Side-chain recognition between an antibody Fv and MntR

The target is the bacterial transcriptional regulator MntR: MRESGEDYLEAILTLEHEHKAVRLTDIALHLGVTKPSVNRAMKVLQADGYIHQESYGTIELTPKGRLKAAQVFRRHTVLTTFLSSILGVDSETAEAEACRMEHVLSSDTMERLSAFVENSKTQP

The starting Fv, numbered sequentially along each chain, is: VH: EVQLVESGGGLVKPGGSLKLSCAASGFTFSSYKMSWVRQTPEKRLELVAHISKDGSYTYYPDTVKGRFTISRDNAKNTLYLQMSSLKSEDTAMYYCTRFGLRSGKLGYWGQGTTLTVSS VL: DIVMTQSHKFMSTSVGDRVSITCKASQDVYVFLAWYQQRPGQSPKLLIYSYFARNTGVPDRFTGSGSGTDFTFTISSVQAEDLAVYYCQQYDEIPFTFGGGTKLEIK

A model of the two together, with the target as the first chain:
Amino acid sequence: MRESGEDYLEAILTLEHEHKAVRLTDIALHLGVTKPSVNRAMKVLQADGYIHQESYGTIELTPKGRLKAAQVFRRHTVLTTFLSSILGVDSETAEAEACRMEHVLSSDTMERLSAFVENSKTQP
Amino acid sequence: EVQLVESGGGLVKPGGSLKLSCAASGFTFSSYKMSWVRQTPEKRLELVAHISKDGSYTYYPDTVKGRFTISRDNAKNTLYLQMSSLKSEDTAMYYCTRFGLRSGKLGYWGQGTTLTVSS
Amino acid sequence: DIVMTQSHKFMSTSVGDRVSITCKASQDVYVFLAWYQQRPGQSPKLLIYSYFARNTGVPDRFTGSGSGTDFTFTISSVQAEDLAVYYCQQYDEIPFTFGGGTKLEIK
Repeated sequence: MRESGEDYLEAILTLEHEHKAVRLTDIALHLGVTKPSVNRAMKVLQADGYIHQESYGTIELTPKGRLKAAQVFRRHTVLTTFLSSILGVDSETAEAEACRMEHVLSSDTMERLSAFVENSKTQP
Repeated sequence: EVQLVESGGGLVKPGGSLKLSCAASGFTFSSYKMSWVRQTPEKRLELVAHISKDGSYTYYPDTVKGRFTISRDNAKNTLYLQMSSLKSEDTAMYYCTRFGLRSGKLGYWGQGTTLTVSS
Repeated sequence: DIVMTQSHKFMSTSVGDRVSITCKASQDVYVFLAWYQQRPGQSPKLLIYSYFARNTGVPDRFTGSGSGTDFTFTISSVQAEDLAVYYCQQYDEIPFTFGGGTKLEIK
């Protein structure tokens, strides 16, 4: 999956936490992108089985989409924890910077970082 | 330093109305989603209202829908809860809470203000 | 609504002991689970989010673990100041719901 696809899945999951229904306009506002751009991205994600698009622009995550979005959130949490708990960065700054960092790290680097963070937390 | 200071609680008879306020400081208020969470005398915690950062979306559980209205004034860094048709079940400590940037975790809580609904 | 169940309302322990508090969700909440501490006379304080991540300033003795529907909050070496009520909370789906709380008593 491309980085932009992960950003859209993350946005949909975030909005589902707070909204009973997620609309294309909600996603556009959340990400700061145009509604046509959101619509194109939703067509791709639907074709790949990550979402269902209901009538009038309502979006729902499939089980596959929800699992993928949750994995993206877990990676962001690992990065935020590294920056805040290990490096001492303010937690709100760490959250913002973690979102930017994940796009530049390889999956191998992320796995190693996750293992490092997990070992640091499980041993006093 | 993030601060949330609630005010406006008090004693009200059933059927009455009351408006709570929460003064926010130490952060960019308009960038954060906010909620009211109450703690009943039985020490149960429950969400009673949620509002998006620009106020365009609100959520209420069925127990208060139609009776409570959450609002915000981003120019005054203030969150509000207008309560009407109050019932004895609404007796609780009411907390102003701020969400994290990305999720529904409630990282900051005010000291709370007490509402008592009694004949 | 998602029901969060903390099966033990009270737990008694001694300083230095390891204690674990459990929380069960009525459906999969994925990683979106938080733990709060409420000391007597204080507001709730966020300790753990994303089921395992410590919030800023939270001591290492507090840990979270679990999966999907079954979550555990552990204090590795209880201290006197840990006398509090501990709540779990899901934030996967609004309304965000809380467990009934577990009061930790220090002998």

All structures and effects on binding described here are a model's predictions, plausible but unmeasured.

1. Heavy-chain L101F with light-chain D92E gives higher predicted affinity than the start, which has no reliable binding pose. Light-chain E92 forms a salt bridge with target R66 and a backbone hydrogen bond to target H17, while heavy-chain F101 only grazes target E95. Glutamate's longer reach may help, though neither mutation is tested alone. This variant becomes the working design.

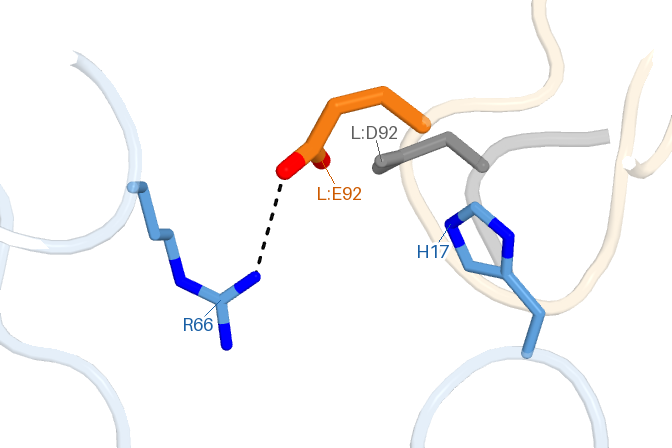
Light-chain D92E is shown near target H17 and R66, with the old side chain gray, the new one orange and target residues blue. The close-ups each come from a single predicted structure, whose polar contacts are dashed; the text counts only contacts that most of the models share.

2. Light-chain V31Q is predicted to destabilize the complex greatly. Valine rests against target R74, whereas with glutamine the Fv has no dependable placement. A compact, nonpolar side chain may fit here better than a long, polar one.

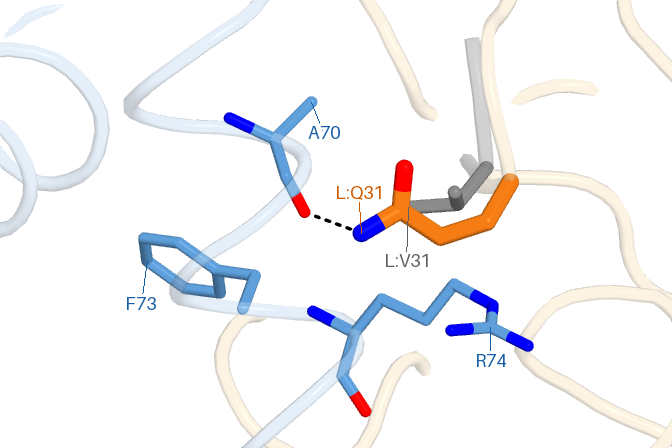
Light-chain V31Q is shown with target A70, F73 and R74.

3. Heavy-chain G104I with light-chain S50K brings a large predicted loss. The glycine lightly touches target H17, and the serine sits against target T77 and hydrogen-bonds to it. The variant's pose is uncertain; added bulk at either small residue could crowd the interface.

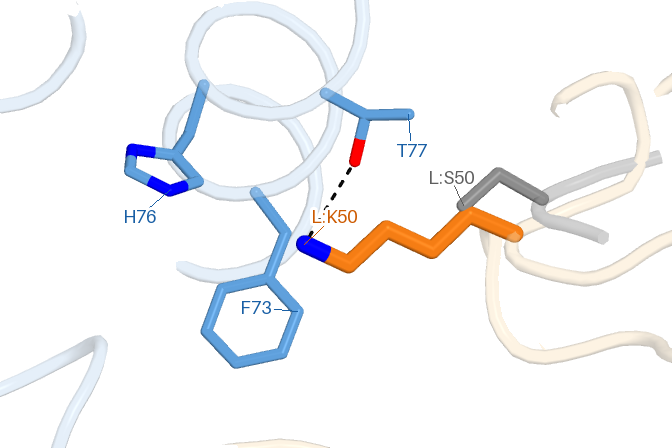
Light-chain S50K appears beside target F73, H76 and T77.

4. With light-chain Y30F/E92G/I94A, predicted binding is sharply reduced. In the working design, Y30 lies across target R66, L67 and A70, E92 pairs with target R66, and I94 contacts target H17. A hydroxyl, a charge and a branched hydrocarbon disappear together, and no clear pose remains to separate their effects.

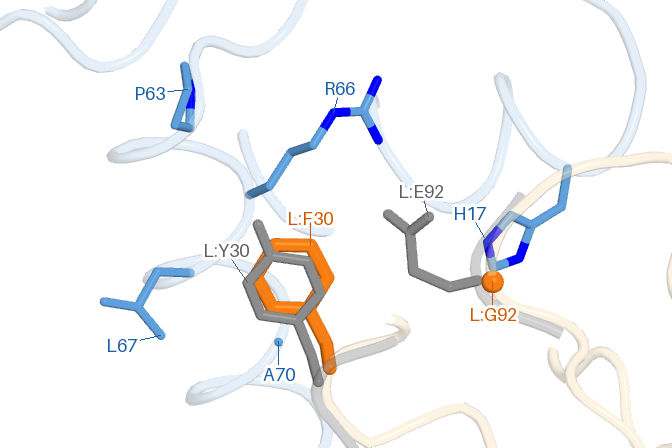
Light-chain Y30F/E92G is laid onto the earlier design's pose, near target H17, R66, L67 and A70.

5. Light-chain I94A alone gives much lower predicted affinity. Alanine is probably too short to replace isoleucine against the ring of target H17, and the pose becomes unreliable. This mutation could suffice to explain the preceding loss, though its companions there need not be harmless.

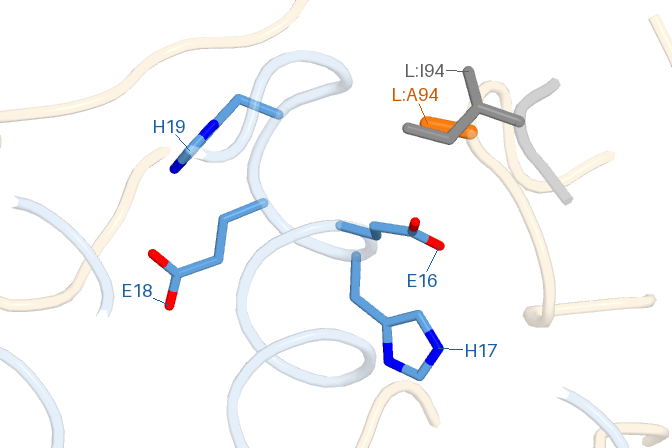
Light-chain I94A is shown with target E16 through H19.

6. A large predicted loss follows heavy-chain Y57W with light-chain Y30R/V31S. Heavy-chain Y57 normally contacts target H19 and hydrogen-bonds to target D26, while the light-chain pair covers target R66, L67, A70 and R74. The new arginine might be repelled by this basic patch, but without a trustworthy pose the cause stays open.

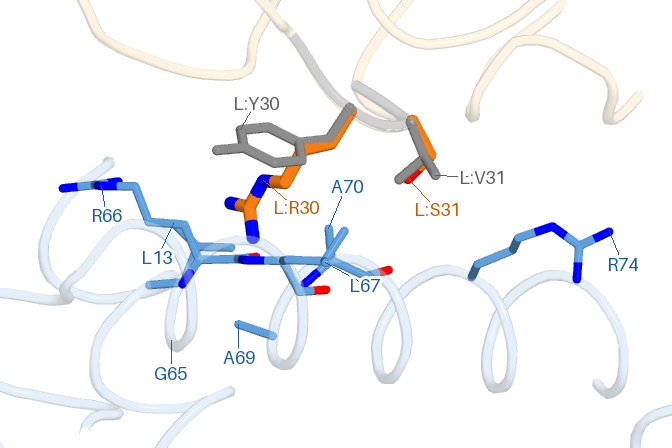
Light-chain Y30R/V31S is overlaid on the earlier design's pose, beside target R66, L67, A70 and R74.

7. Light-chain Y51F/E92R/F96W reduces predicted binding. The mutations respectively remove the hydroxyl from a tyrosine that hydrogen-bonds to target R74, reverse the charge facing target R66, and enlarge a ring lying against target H17. Any could contribute, and the resulting pose is uncertain.

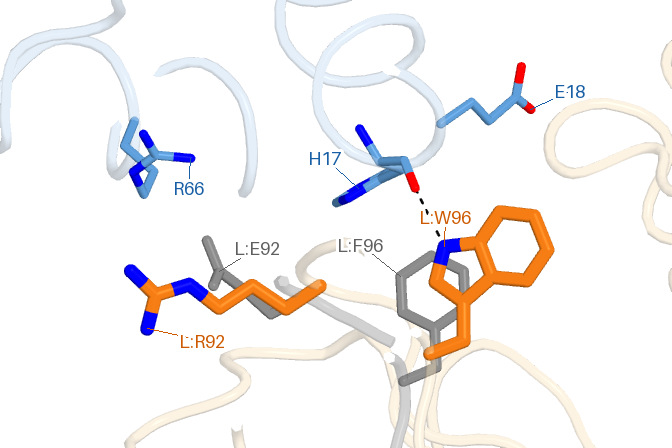
Light-chain E92R/F96W appears with target H17, E18 and R66.

8. Predicted affinity is far lower with light-chain Y51A. Alanine cannot keep the side-chain hydrogen bond to target R74, and no reliable pose emerges. The ring is removed along with the hydroxyl, so both may matter.

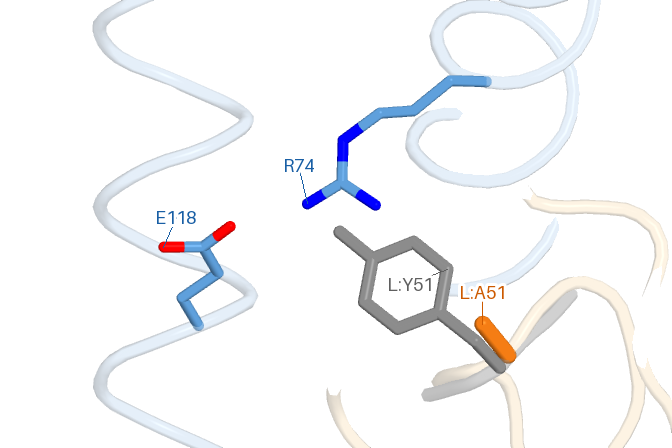
Light-chain Y51A is shown near target R74 and E118.

9. Light-chain R54P is predicted to stabilize the complex. Arginine contacts target K121, while proline contacts both target T81 and K121. Removing a positive charge beside a lysine may help, as may stiffening the CDR-L2 loop. The mutation joins the working design.

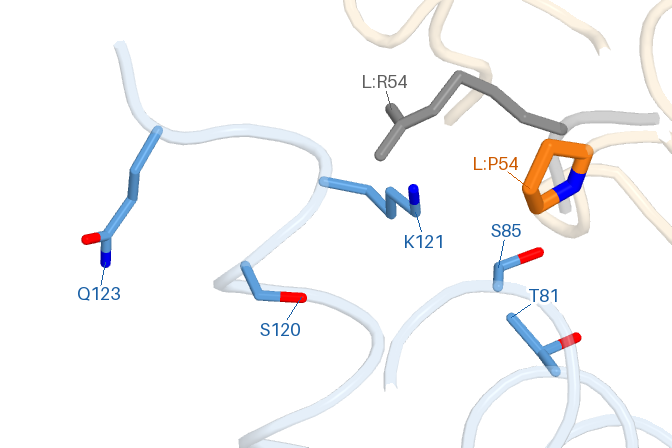
Light-chain R54P appears with target T81, S85 and K121.

10. Heavy-chain S52F with light-chain Y51F greatly reduces predicted binding. Heavy-chain position 52 trades a glancing contact with target E18 for packing against target H19. Light-chain F51 touches target R74 but no longer hydrogen-bonds to it. Every variant lacking this hydroxyl has fared worse, suggesting that it matters, although the added heavy-chain bulk may also cost.

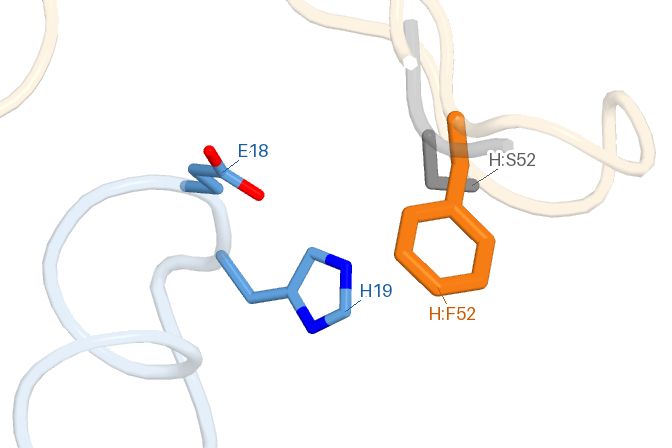
Heavy-chain S52F is shown beside target E18 and H19.

11. Heavy-chain K105E/L106K with light-chain E93R yields a large predicted gain. Neither heavy-chain position steadily contacts the target before or after, and light-chain position 93, previously free, now places a positive charge near target R66. These local contacts do not explain the gain. The effect may be indirect: heavy-chain K53 acquires a backbone hydrogen bond to target E18, and heavy-chain Y57 gains packing against target H17 and E18. All three mutations enter the working design.

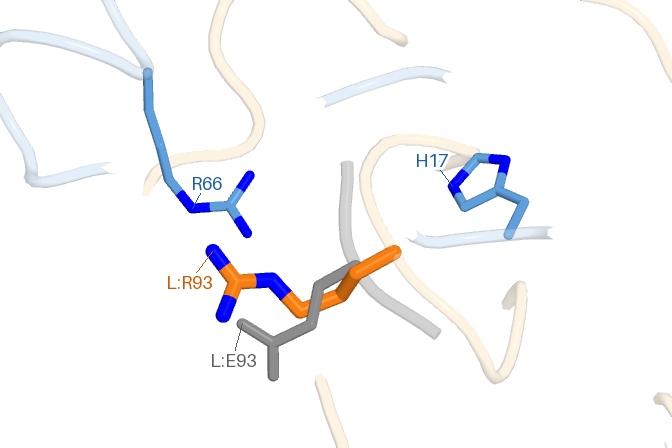
Light-chain E93R appears near target H17 and R66.

12. Predicted affinity is lower with light-chain V31Q/S50A/I94A. Glutamine keeps valine's contact with target R74 and hydrogen-bonds to the backbone of target A70, and A50 still lies against target T77. However, A94 loses hold of target H17, as do heavy-chain K33 and H50, and heavy-chain K53 loses its bond to target E18. A new backbone hydrogen bond from light-chain Y91 to target H17 apparently fails to compensate.

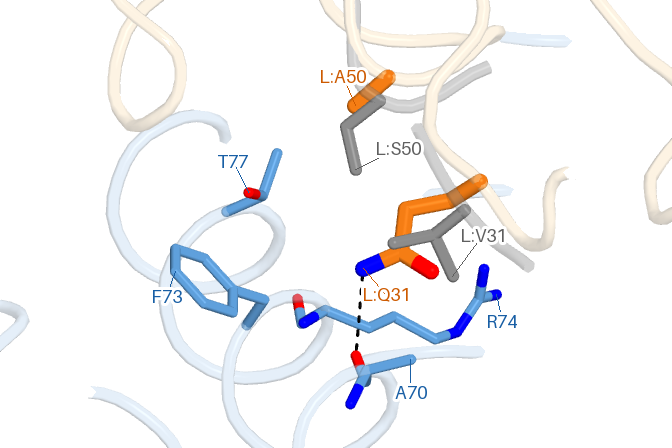
Light-chain V31Q/S50A is shown with target A70, F73, R74 and T77.

13. Light-chain Y30L is predicted to destabilize the complex strongly. Leucine retains target R66 and A70 but misses L67. Heavy-chain H50, S52 and K53 also lose contacts at target H17 and E18, although K53 gains a salt bridge to the latter. The broad aromatic ring may help seat the whole Fv.

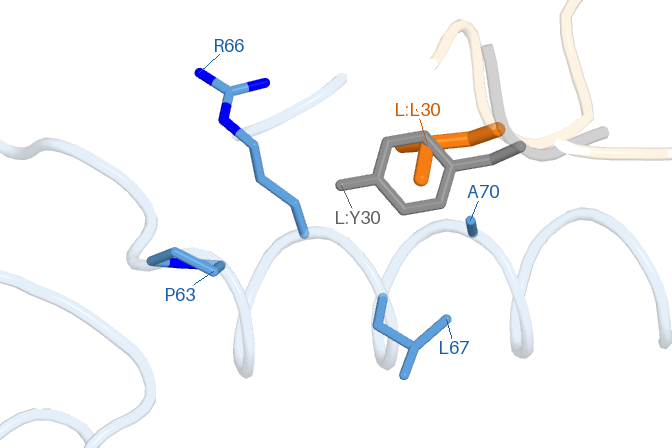
Light-chain Y30L appears beside target P63, R66, L67 and A70.

14. Light-chain V31Q/I94A produces a large predicted loss. Glutamine again bonds to the backbone of target A70, while alanine gives up target H17, and heavy-chain K33, S52 and K53 lose contacts with target H17 or E18. Variant 12 differs only by light-chain S50A and loses less, so that mutation seems helpful in this background.

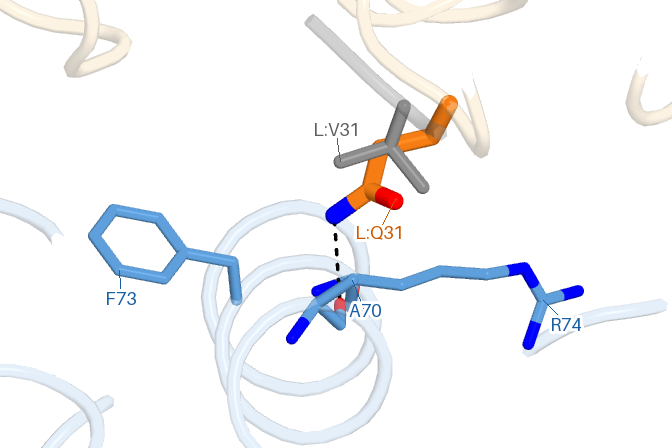
Light-chain V31Q is shown near target A70, F73 and R74.

15. With heavy-chain K33R/S56N/Y57Q, predicted binding is reduced. Position 33 exchanges packing against target H17 for a salt bridge with target E18, and position 56 loses its faint contact with that glutamate. Tyrosine 57 spans target H17 through K20, whereas glutamine reaches only E18 and H19. Heavy-chain K53 also releases target E18. These losses may outweigh the salt bridge and a new contact between light-chain T63 and target T122.

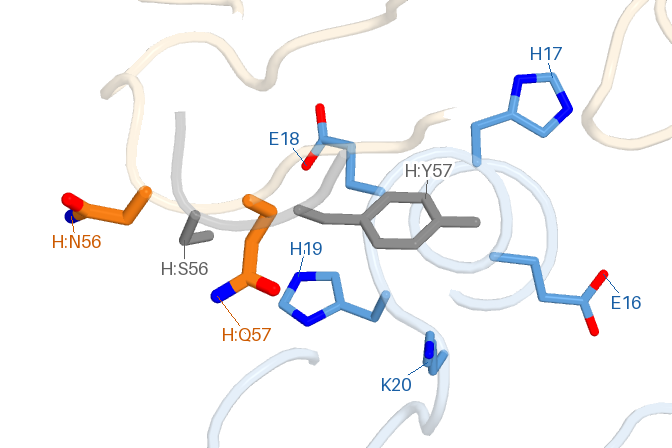
Heavy-chain S56N/Y57Q appears with target E16 through K20.

The best design is variant 11, with far higher predicted affinity than the start. It carries heavy-chain L101F/K105E/L106K and light-chain R54P/D92E/E93R: VH: EVQLVESGGGLVKPGGSLKLSCAASGFTFSSYKMSWVRQTPEKRLELVAHISKDGSYTYYPDTVKGRFTISRDNAKNTLYLQMSSLKSEDTAMYYCTRFGFRSGEKGYWGQGTTLTVSS VL: DIVMTQSHKFMSTSVGDRVSITCKASQDVYVFLAWYQQRPGQSPKLLIYSYFAPNTGVPDRFTGSGSGTDFTFTISSVQAEDLAVYYCQQYERIPFTFGGGTKLEIK

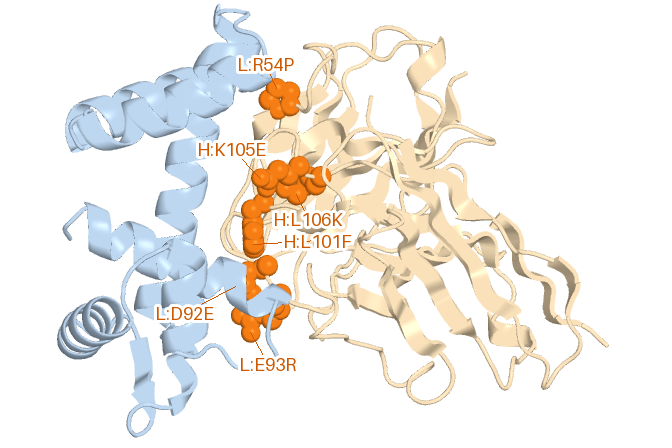
The whole final complex is shown with the target pale blue, the Fv pale orange and side chains that differ from the start as orange spheres.

The predictions favor a binder that surrounds target H17 with sizable nonpolar side chains, here light-chain I94 and F96 and heavy-chain F101. Heavy-chain Y57 covers target H17 through K20, supported by hydrogen bonds from heavy-chain H50 and K53. Along target R66 to R74, the preferred light chain offers an aromatic ring at 30, a compact hydrophobe at 31, a hydrogen-bonding tyrosine at 51 and glutamate at 92. A small residue at light-chain 50 appears to suit target T77, and proline at light-chain 54 suits target T81. Heavy-chain R102, bridging target E10 and E95, and light-chain F32 and F52 also make broad modelled contacts but are never varied.

The changes to avoid are trimming light-chain I94 or Y51, replacing the ring of light-chain Y30 with leucine, and placing glutamine at light-chain 31. In these predictions, a new hydrogen bond or salt bridge does not rescue a variant that loosens the hold on target H17 and E18.